The starting design was an antibody Fv modelled against the mRNA interferase PemK from Gammaproteobacteria, sitting on the target mainly through CDR-H3, CDR-L1 and CDR-L2. Every structure and outcome here is a prediction, with no affinity measurement behind it.

Target sequence: MVKFHPKKGTLLCCDFSVGFKAPEMVKIRPVVVVSPKLPGRPELCTVVPISSVEPTPLQQYHHKMNIDSLTPRLQQTDCWAKCDMIYTVALERLDRLREKEKSGKRVYLSKQITKEDLQAIEIAILNGLGLKKFLG

Starting design: VH: EVQLVQSGAEVKKPGESLKISCKGSGYTFTRYPIGWVRQMPGKGLEWMGIIYLDSLDIRYSPSFQGQVTISADKSITTAYLQWSSLKASDTAMYYCARFQITIYKATLHWGQGTLVTVSS VL: DIVMTQTPLSSPVTLGQPASISCRSSQSLVDILNFEHLYWLQQRPGQPPRLLIYEADIRDSGVPDRFSGSGAGTDFTLKISRVEAEDVGVYYCMQTLKEPVTFGGGTKVEIK

The predicted pose of the binder on its target:
Amino acid sequence: MVKFHPKKGTLLCCDFSVGFKAPEMVKIRPVVVVSPKLPGRPELCTVVPISSVEPTPLQQYHHKMNIDSLTPRLQQTDCWAKCDMIYTVALERLDRLREKEKSGKRVYLSKQITKEDLQAIEIAILNGLGLKKFLG
Amino acid sequence: EVQLVQSGAEVKKPGESLKISCKGSGYTFTRYPIGWVRQMPGKGLEWMGIIYLDSLDIRYSPSFQGQVTISADKSITTAYLQWSSLKASDTAMYYCARFQITIYKATLHWGQGTLVTVSS
Amino acid sequence: DIVMTQTPLSSPVTLGQPASISCRSSQSLVDILNFEHLYWLQQRPGQPPRLLIYEADIRDSGVPDRFSGSGAGTDFTLKISRVEAEDVGVYYCMQTLKEPVTFGGGTKVEIK
Repeated sequence: MVKFHPKKGTLLCCDFSVGFKAPEMVKIRPVVVVSPKLPGRPELCTVVPISSVEPTPLQQYHHKMNIDSLTPRLQQTDCWAKCDMIYTVALERLDRLREKEKSGKRVYLSKQITKEDLQAIEIAILNGLGLKKFLG
Repeated sequence: EVQLVQSGAEVKKPGESLKISCKGSGYTFTRYPIGWVRQMPGKGLEWMGIIYLDSLDIRYSPSFQGQVTISADKSITTAYLQWSSLKASDTAMYYCARFQITIYKATLHWGQGTLVTVSS
Repeated sequence: DIVMTQTPLSSPVTLGQPASISCRSSQSLVDILNFEHLYWLQQRPGQPPRLLIYEADIRDSGVPDRFSGSGAGTDFTLKISRVEAEDVGVYYCMQTLKEPVTFGGGTKVEIK
């Protein structure tokens, strides 16, 4: 369980399995934190989900993640941020991603995505919100 | 406390209809799907299907598609399993189950079972 | 459908001796997030099934530590280090990675 608001750009695991309805996210997914800690809401965090399913067609609100942004398990497949699917969730829904050691023991970790990926995700969010004109 | 209470045992003849129930309590009924599992006498477990109670999306195992009807009434927090025409081979114990997995723990809650006996 | 093959069918065991149950899936049960969608259930005589192990190797709350799960991918094992009289029953592996949910054929553990 995440106890403090993570930094913007942190790659985490988010539990959408309770309280969400299809076609919303309804499974446990990797996510990127896209909000800073805001005054007056210490227990809420805004995220976008990561998918291993290639979007067809690829839209301006999708972003293919750089492998350098991903933890080892996620590096085994191509991943896309779905930046039209913006969710504000309680911190209790967030946890670190899982990895396994050679022994089979679970290890929990998080990762900062690259600056390039974070910028691309922020642009894709604006496109998903119909705010492209604010990009210049 | 989470409880799934199933309707009582049934003795039926081939060709009769039957609707058995599974009443959920102690949780927000619409947040979790209810699955149905058959266990024939002396045999293992077979997943029959599942109902997603928020959307009423219903998915059946291929072996049971067209053989049974799964439904629910949200107003009384109850899921149902129904046959239009029972066969002797439907004699079995039927369980409903609520499955909860979070990133912190998993729980699996079963009803007590409903024994259905179909004989001439 | 994901086929779950469970061995042995019957495991008669002397009290206090170990038991080992194998489950093999027709495809990997690990998702992109490293969740292992393999579960072990216990069904005591006359009772509904009970969850013992989730995610292949995590004991459910209240499950004694003599029960342990291991394995990954397609090959999984449930071990009981010292079988007690209350452990008599049928054990099933279950996968939830893909619908339909499928079970192993069951292993009956009994005291000989």

Residues are numbered sequentially along each chain, not by an antibody scheme. In CDR-H3, heavy I103 lay against target D15, I28, L94 and D95, with heavy Y104 beside target M1 and E92. In CDR-L1, light I32, L33 and F35 covered a patch that included target C13, I28, P30 and L74. Light E36, E55 and D57 faced the basic target residues R98, K100 and R106. Each trial was made from, and compared with, the best design so far, called the working design.

## Trial 1: light D31Y and I58Y

Together, light D31Y and I58Y were predicted to destabilize the complex severely. Light D31 in CDR-L1 had made a backbone hydrogen bond to target R73, and light I58 in CDR-L2 had rested against target R106. The variant could not be placed reliably. Either bulky ring may have crowded the interface, but their effects could not be separated.

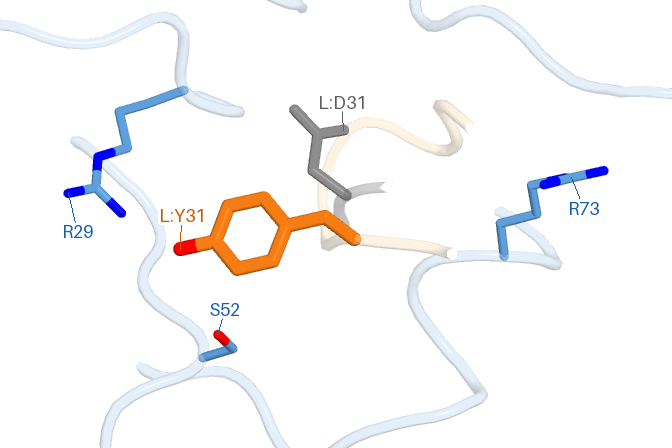
Light D31Y, with the old side chain in gray, the new one in orange and target R29, S52 and R73 in blue. Each close-up shows one of several predicted models, with close polar atoms joined by dashes; only those that persist from model to model count as bonds in the text.

## Trial 2: light I58D

Light I58D was expected to hurt binding badly. An aspartate near target R106 might seem a good charge match, yet no dependable pose emerged. The isoleucine may have supplied a nonpolar surface for the arginine to lie on, while light E55 and D57 already met its charge.

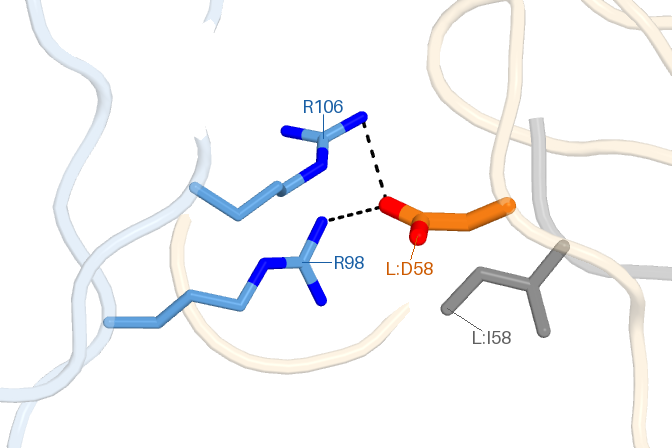
Light I58D with target R98 and R106.

## Trial 3: light E55Y

Light E55Y was predicted to leave stability about the same and was not kept. The tyrosine preserved the backbone hydrogen bond to target R106 but gave up the salt bridges to target R98 and R106, and a few other light-chain contacts lapsed. Light E36 picked up a salt bridge to target R106, which may have offset the losses.

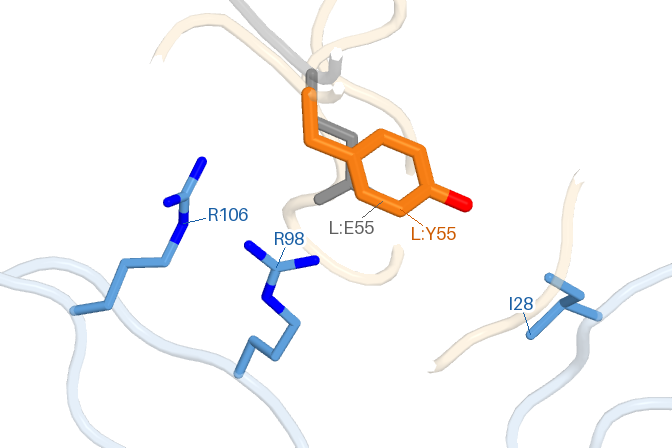
Light E55Y with target I28, R98 and R106.

## Trial 4: light I32G

Light I32G was predicted to destabilize the complex greatly. This CDR-L1 isoleucine had nestled against target S52, L74 and T77, and without it the binding mode was uncertain. Glycine probably removed that packing and may also have loosened the loop.

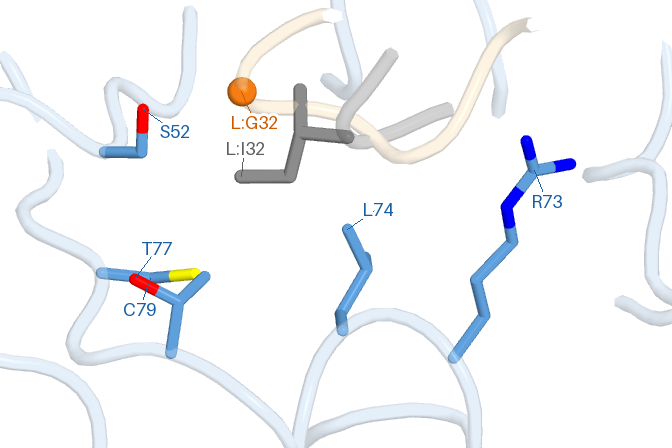
Light I32G with target S52, R73, L74, T77 and C79.

## Trial 5: light I32H

Light I32H was expected to hurt severely as well, and again gave no trustworthy pose. Histidine has bulk, but its flat, polar ring is a poor substitute for a branched hydrocarbon beside target L74. Taken with the glycine result, this suggested that the site favored an aliphatic side chain of suitable shape.

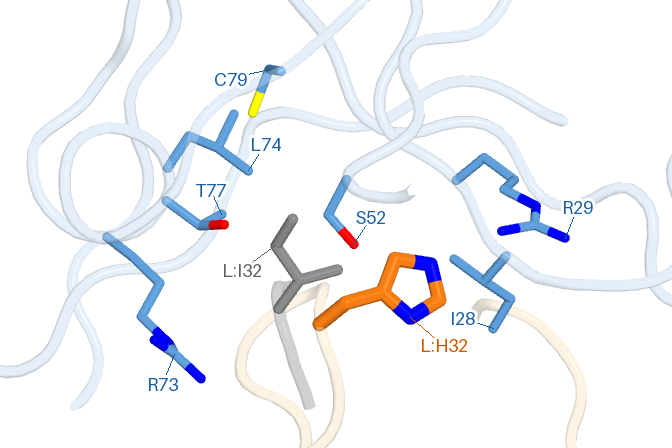
Light I32H, laid onto the earlier design's pose, with target residues including S52, L74 and T77.

## Trial 6: heavy Y32F

Heavy Y32F was expected neither to help nor to hurt, so the starting sequence remained the working design. The CDR-H1 tyrosine had leaned on target V18, whereas phenylalanine made no lasting contact. Light N34 gained a hydrogen bond to target E99, and heavy Y104 lost one to the backbone of target L94. The tyrosine's packing therefore seemed dispensable.

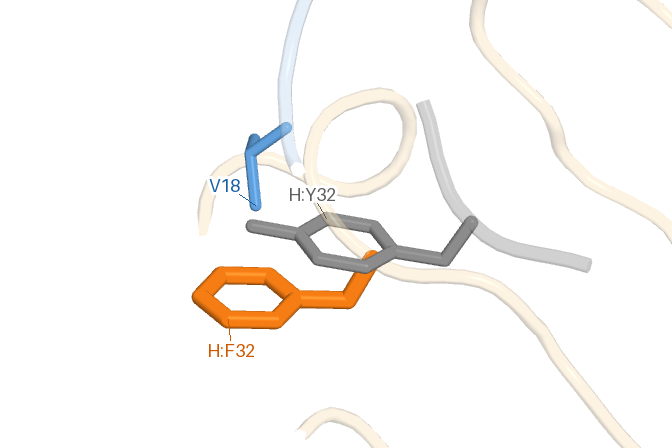
Heavy Y32F with target V18.

## Trial 7: heavy Y104R

Heavy Y104R was predicted to stabilize the complex greatly and entered the working design. The CDR-H3 tyrosine had touched target M1 and E92 and hydrogen-bonded to the backbone of target E92 and L94. Arginine traded these for a salt bridge with target D95, and neighboring heavy I103 gained a backbone hydrogen bond to target R98. The charge pair, perhaps with better seating of the loop, was the likely source of the gain.

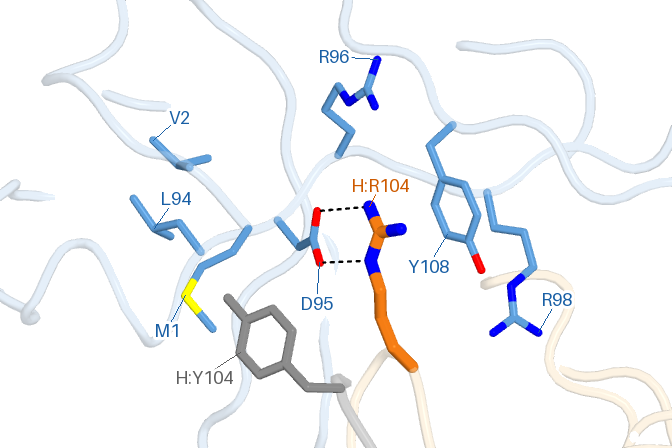
Heavy Y104R with target residues including M1, L94, D95 and R98.

## Trial 8: light E36S

Light E36S was expected to hurt and was dropped. The CDR-L1 glutamate had formed a salt bridge with target K100, while the short, neutral serine found no consistent partner. Light N34 also lost its packing and hydrogen bond with target R98. Light D57 took over the pairing with target K100, apparently without making up the difference.

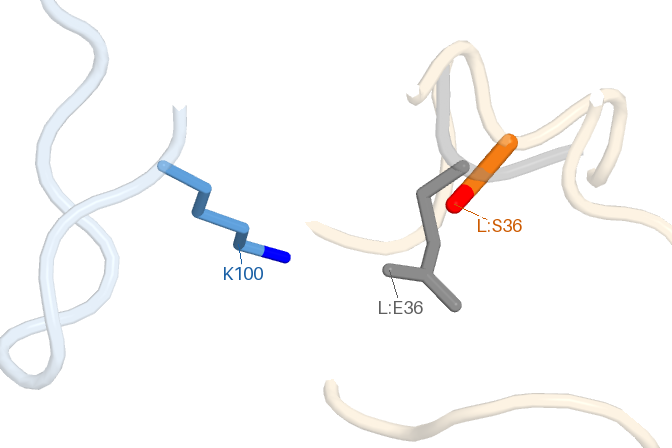
Light E36S with target K100.

## Trial 9: heavy Q100R

Heavy Q100R was expected to help and was carried forward alongside Y104R. The CDR-H3 glutamine had only grazed target V18. Arginine packed against that valine, hydrogen-bonded to target S17 and formed a salt bridge with target D15. Its length and positive charge appeared to put a nearly idle position to use.

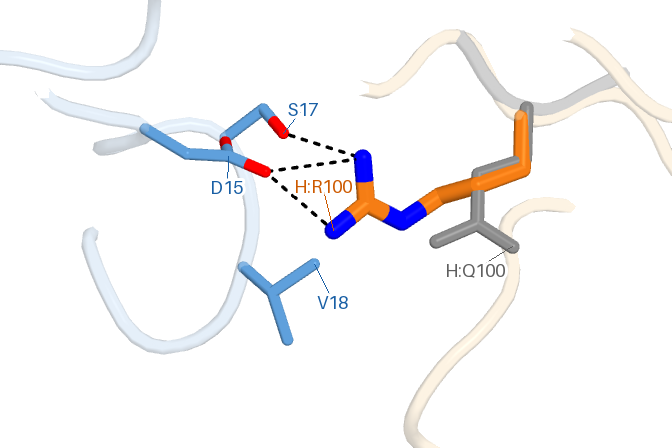
Heavy Q100R with target D15, S17 and V18.

## Trial 10: heavy R31T and R104K

The pair heavy R31T and R104K was predicted to destabilize the complex. Heavy position 31, in CDR-H1, merely brushed target V18 before and after. Heavy R104 had paired with target D95 and lain against target Y108, despite the like charge of target R96 nearby. Lysine made only glancing contact with target M1 and E92, and heavy R100 lost its salt bridge to target D15. Positive charge alone thus seemed insufficient without arginine's broad, flat guanidinium group, although R31T may have contributed.

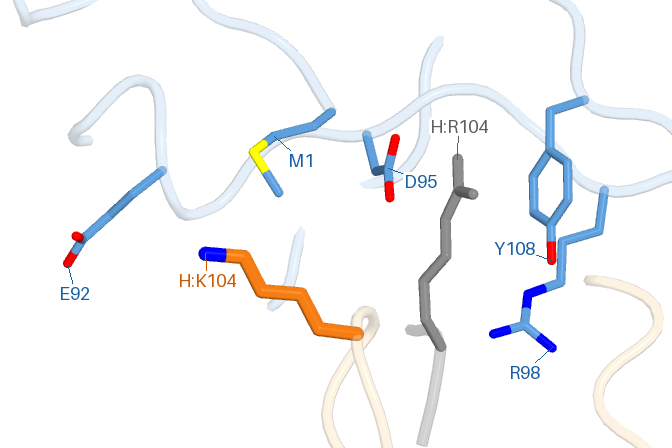
Heavy R104K with target M1, E92, D95, R98 and Y108.

## Trial 11: heavy R100Y and light L33W

Combining heavy R100Y with light L33W was expected to hurt badly, and the variant had no well-defined pose. Tyrosine removed the charge that had paired with target D15. Tryptophan may have been too large for the spot where light L33 had fitted against target C13, I28, R29 and P30. Either mutation, or both, could have been responsible.

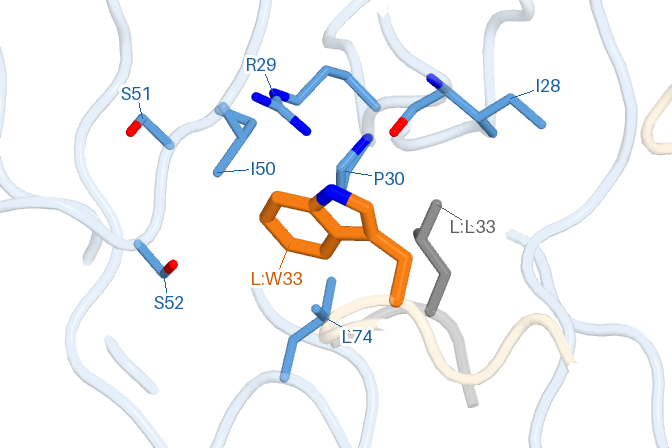
Light L33W with target residues including I28, R29 and P30.

## Trial 12: heavy S55N and R104Y

Heavy S55N with R104Y was predicted to destabilize the complex strongly. In CDR-H2, heavy S55 had sat against target K21, which asparagine scarcely reached. The restored tyrosine returned to target M1 and the backbone of target E92 and L94, giving up the salt bridge with target D95 and the packing on target Y108. Heavy R100 also parted from target D15. The lost charge pairs were a plausible cause, though this trial isolated neither mutation.

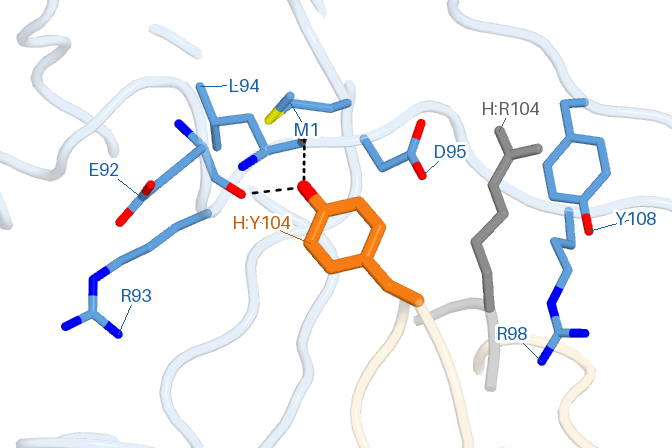
Heavy R104Y with target residues including M1, E92, L94, D95 and Y108.

## Trial 13: heavy R104Y

On its own, heavy R104Y was still expected to hurt greatly. Tyrosine again exchanged the contacts with target D95 and Y108 for those with target M1, E92 and L94, this time with the heavy R100 salt bridge intact. This mirrored trial 7 and showed that a large loss did not require S55N.

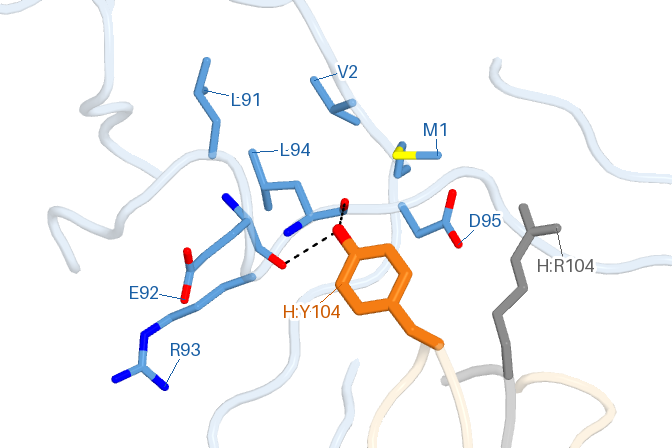
Heavy R104Y with target residues including M1, E92, L94 and D95.

## Trial 14: heavy R31N and light L33T

Heavy R31N and light L33T together were predicted to stabilize the complex, and both joined the working design. Heavy N31 stayed at the fringe of target V18, and light T33 kept the leucine's partners, target C13, I28, R29 and P30. Light F35 lost its packing against target I28 and R98. These contacts did not explain the gain, and neither mutation could be credited alone.

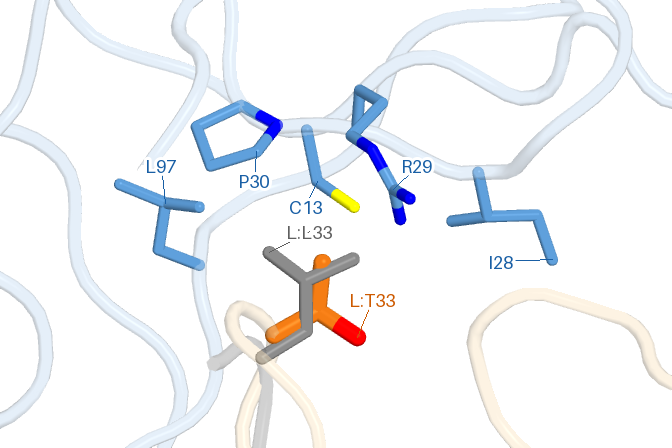
Light L33T with target C13, I28, R29, P30 and L97.

## Trial 15: heavy S55N and R100Q

Heavy S55N plus R100Q was expected to hurt severely and was not kept. Heavy N55 still lay against target K21, but heavy Q100 held neither target D15 nor V18. Heavy R104 also left target D95 and Y108 for the backbone of target E92 and L94. The loss of both CDR-H3 salt bridges probably mattered, consistent with trials 7 and 9, though a part for S55N could not be excluded.

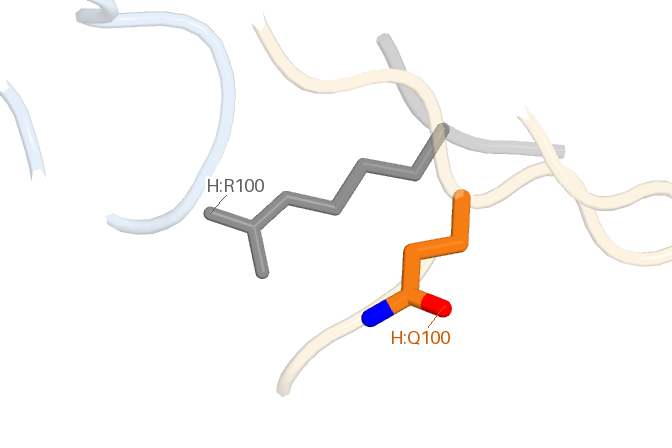
Heavy R100Q, with the old binder laid onto the new pose and no target residue close enough to be drawn.

## The final design and what PemK favored

The best design overall carried heavy R31N, Q100R and Y104R with light L33T, and was predicted to form a far more stable complex than the start, with a confidently modelled interface.

Final design: VH: EVQLVQSGAEVKKPGESLKISCKGSGYTFTNYPIGWVRQMPGKGLEWMGIIYLDSLDIRYSPSFQGQVTISADKSITTAYLQWSSLKASDTAMYYCARFRITIRKATLHWGQGTLVTVSS VL: DIVMTQTPLSSPVTLGQPASISCRSSQSLVDITNFEHLYWLQQRPGQPPRLLIYEADIRDSGVPDRFSGSGAGTDFTLKISRVEAEDVGVYYCMQTLKEPVTFGGGTKVEIK

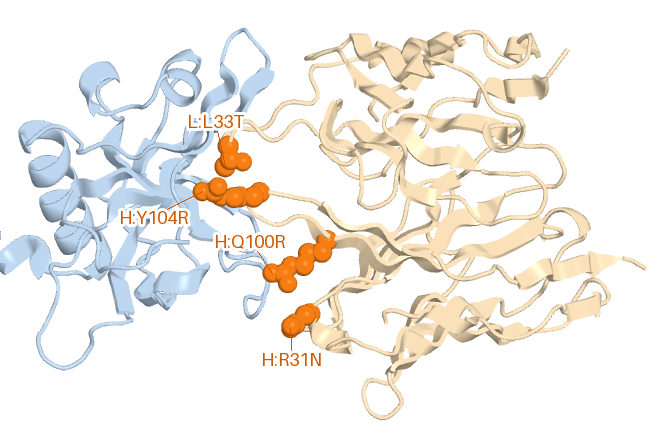
The whole final complex, with the target in pale blue, the binder in pale orange and the side chains that differ from the start as orange spheres.

The predictions favored arginine at heavy 100 and 104, paired with target D15 and D95, with heavy I103 packed against the target between them. Heavy 104 had the largest favorable effect. Tyrosine was much poorer there, and lysine, tried only in a pair, did not reproduce the salt bridge.

On the light chain, they favored isoleucine at 32, against target L74, and at 58, against target R106, along with an acidic side chain at 36 facing target K100. Leucine or threonine fitted at light 33, with threonine in the best design. Light E55 and heavy Y32 each tolerated the one substitution tried.

The predictions argued against glycine or histidine at light 32, aspartate at light 58, and giving up the salt bridges at light 36 or in CDR-H3. Large aromatics at light 31, 33 and 58 or heavy 100 also looked unfavorable, although each was tested only alongside another mutation.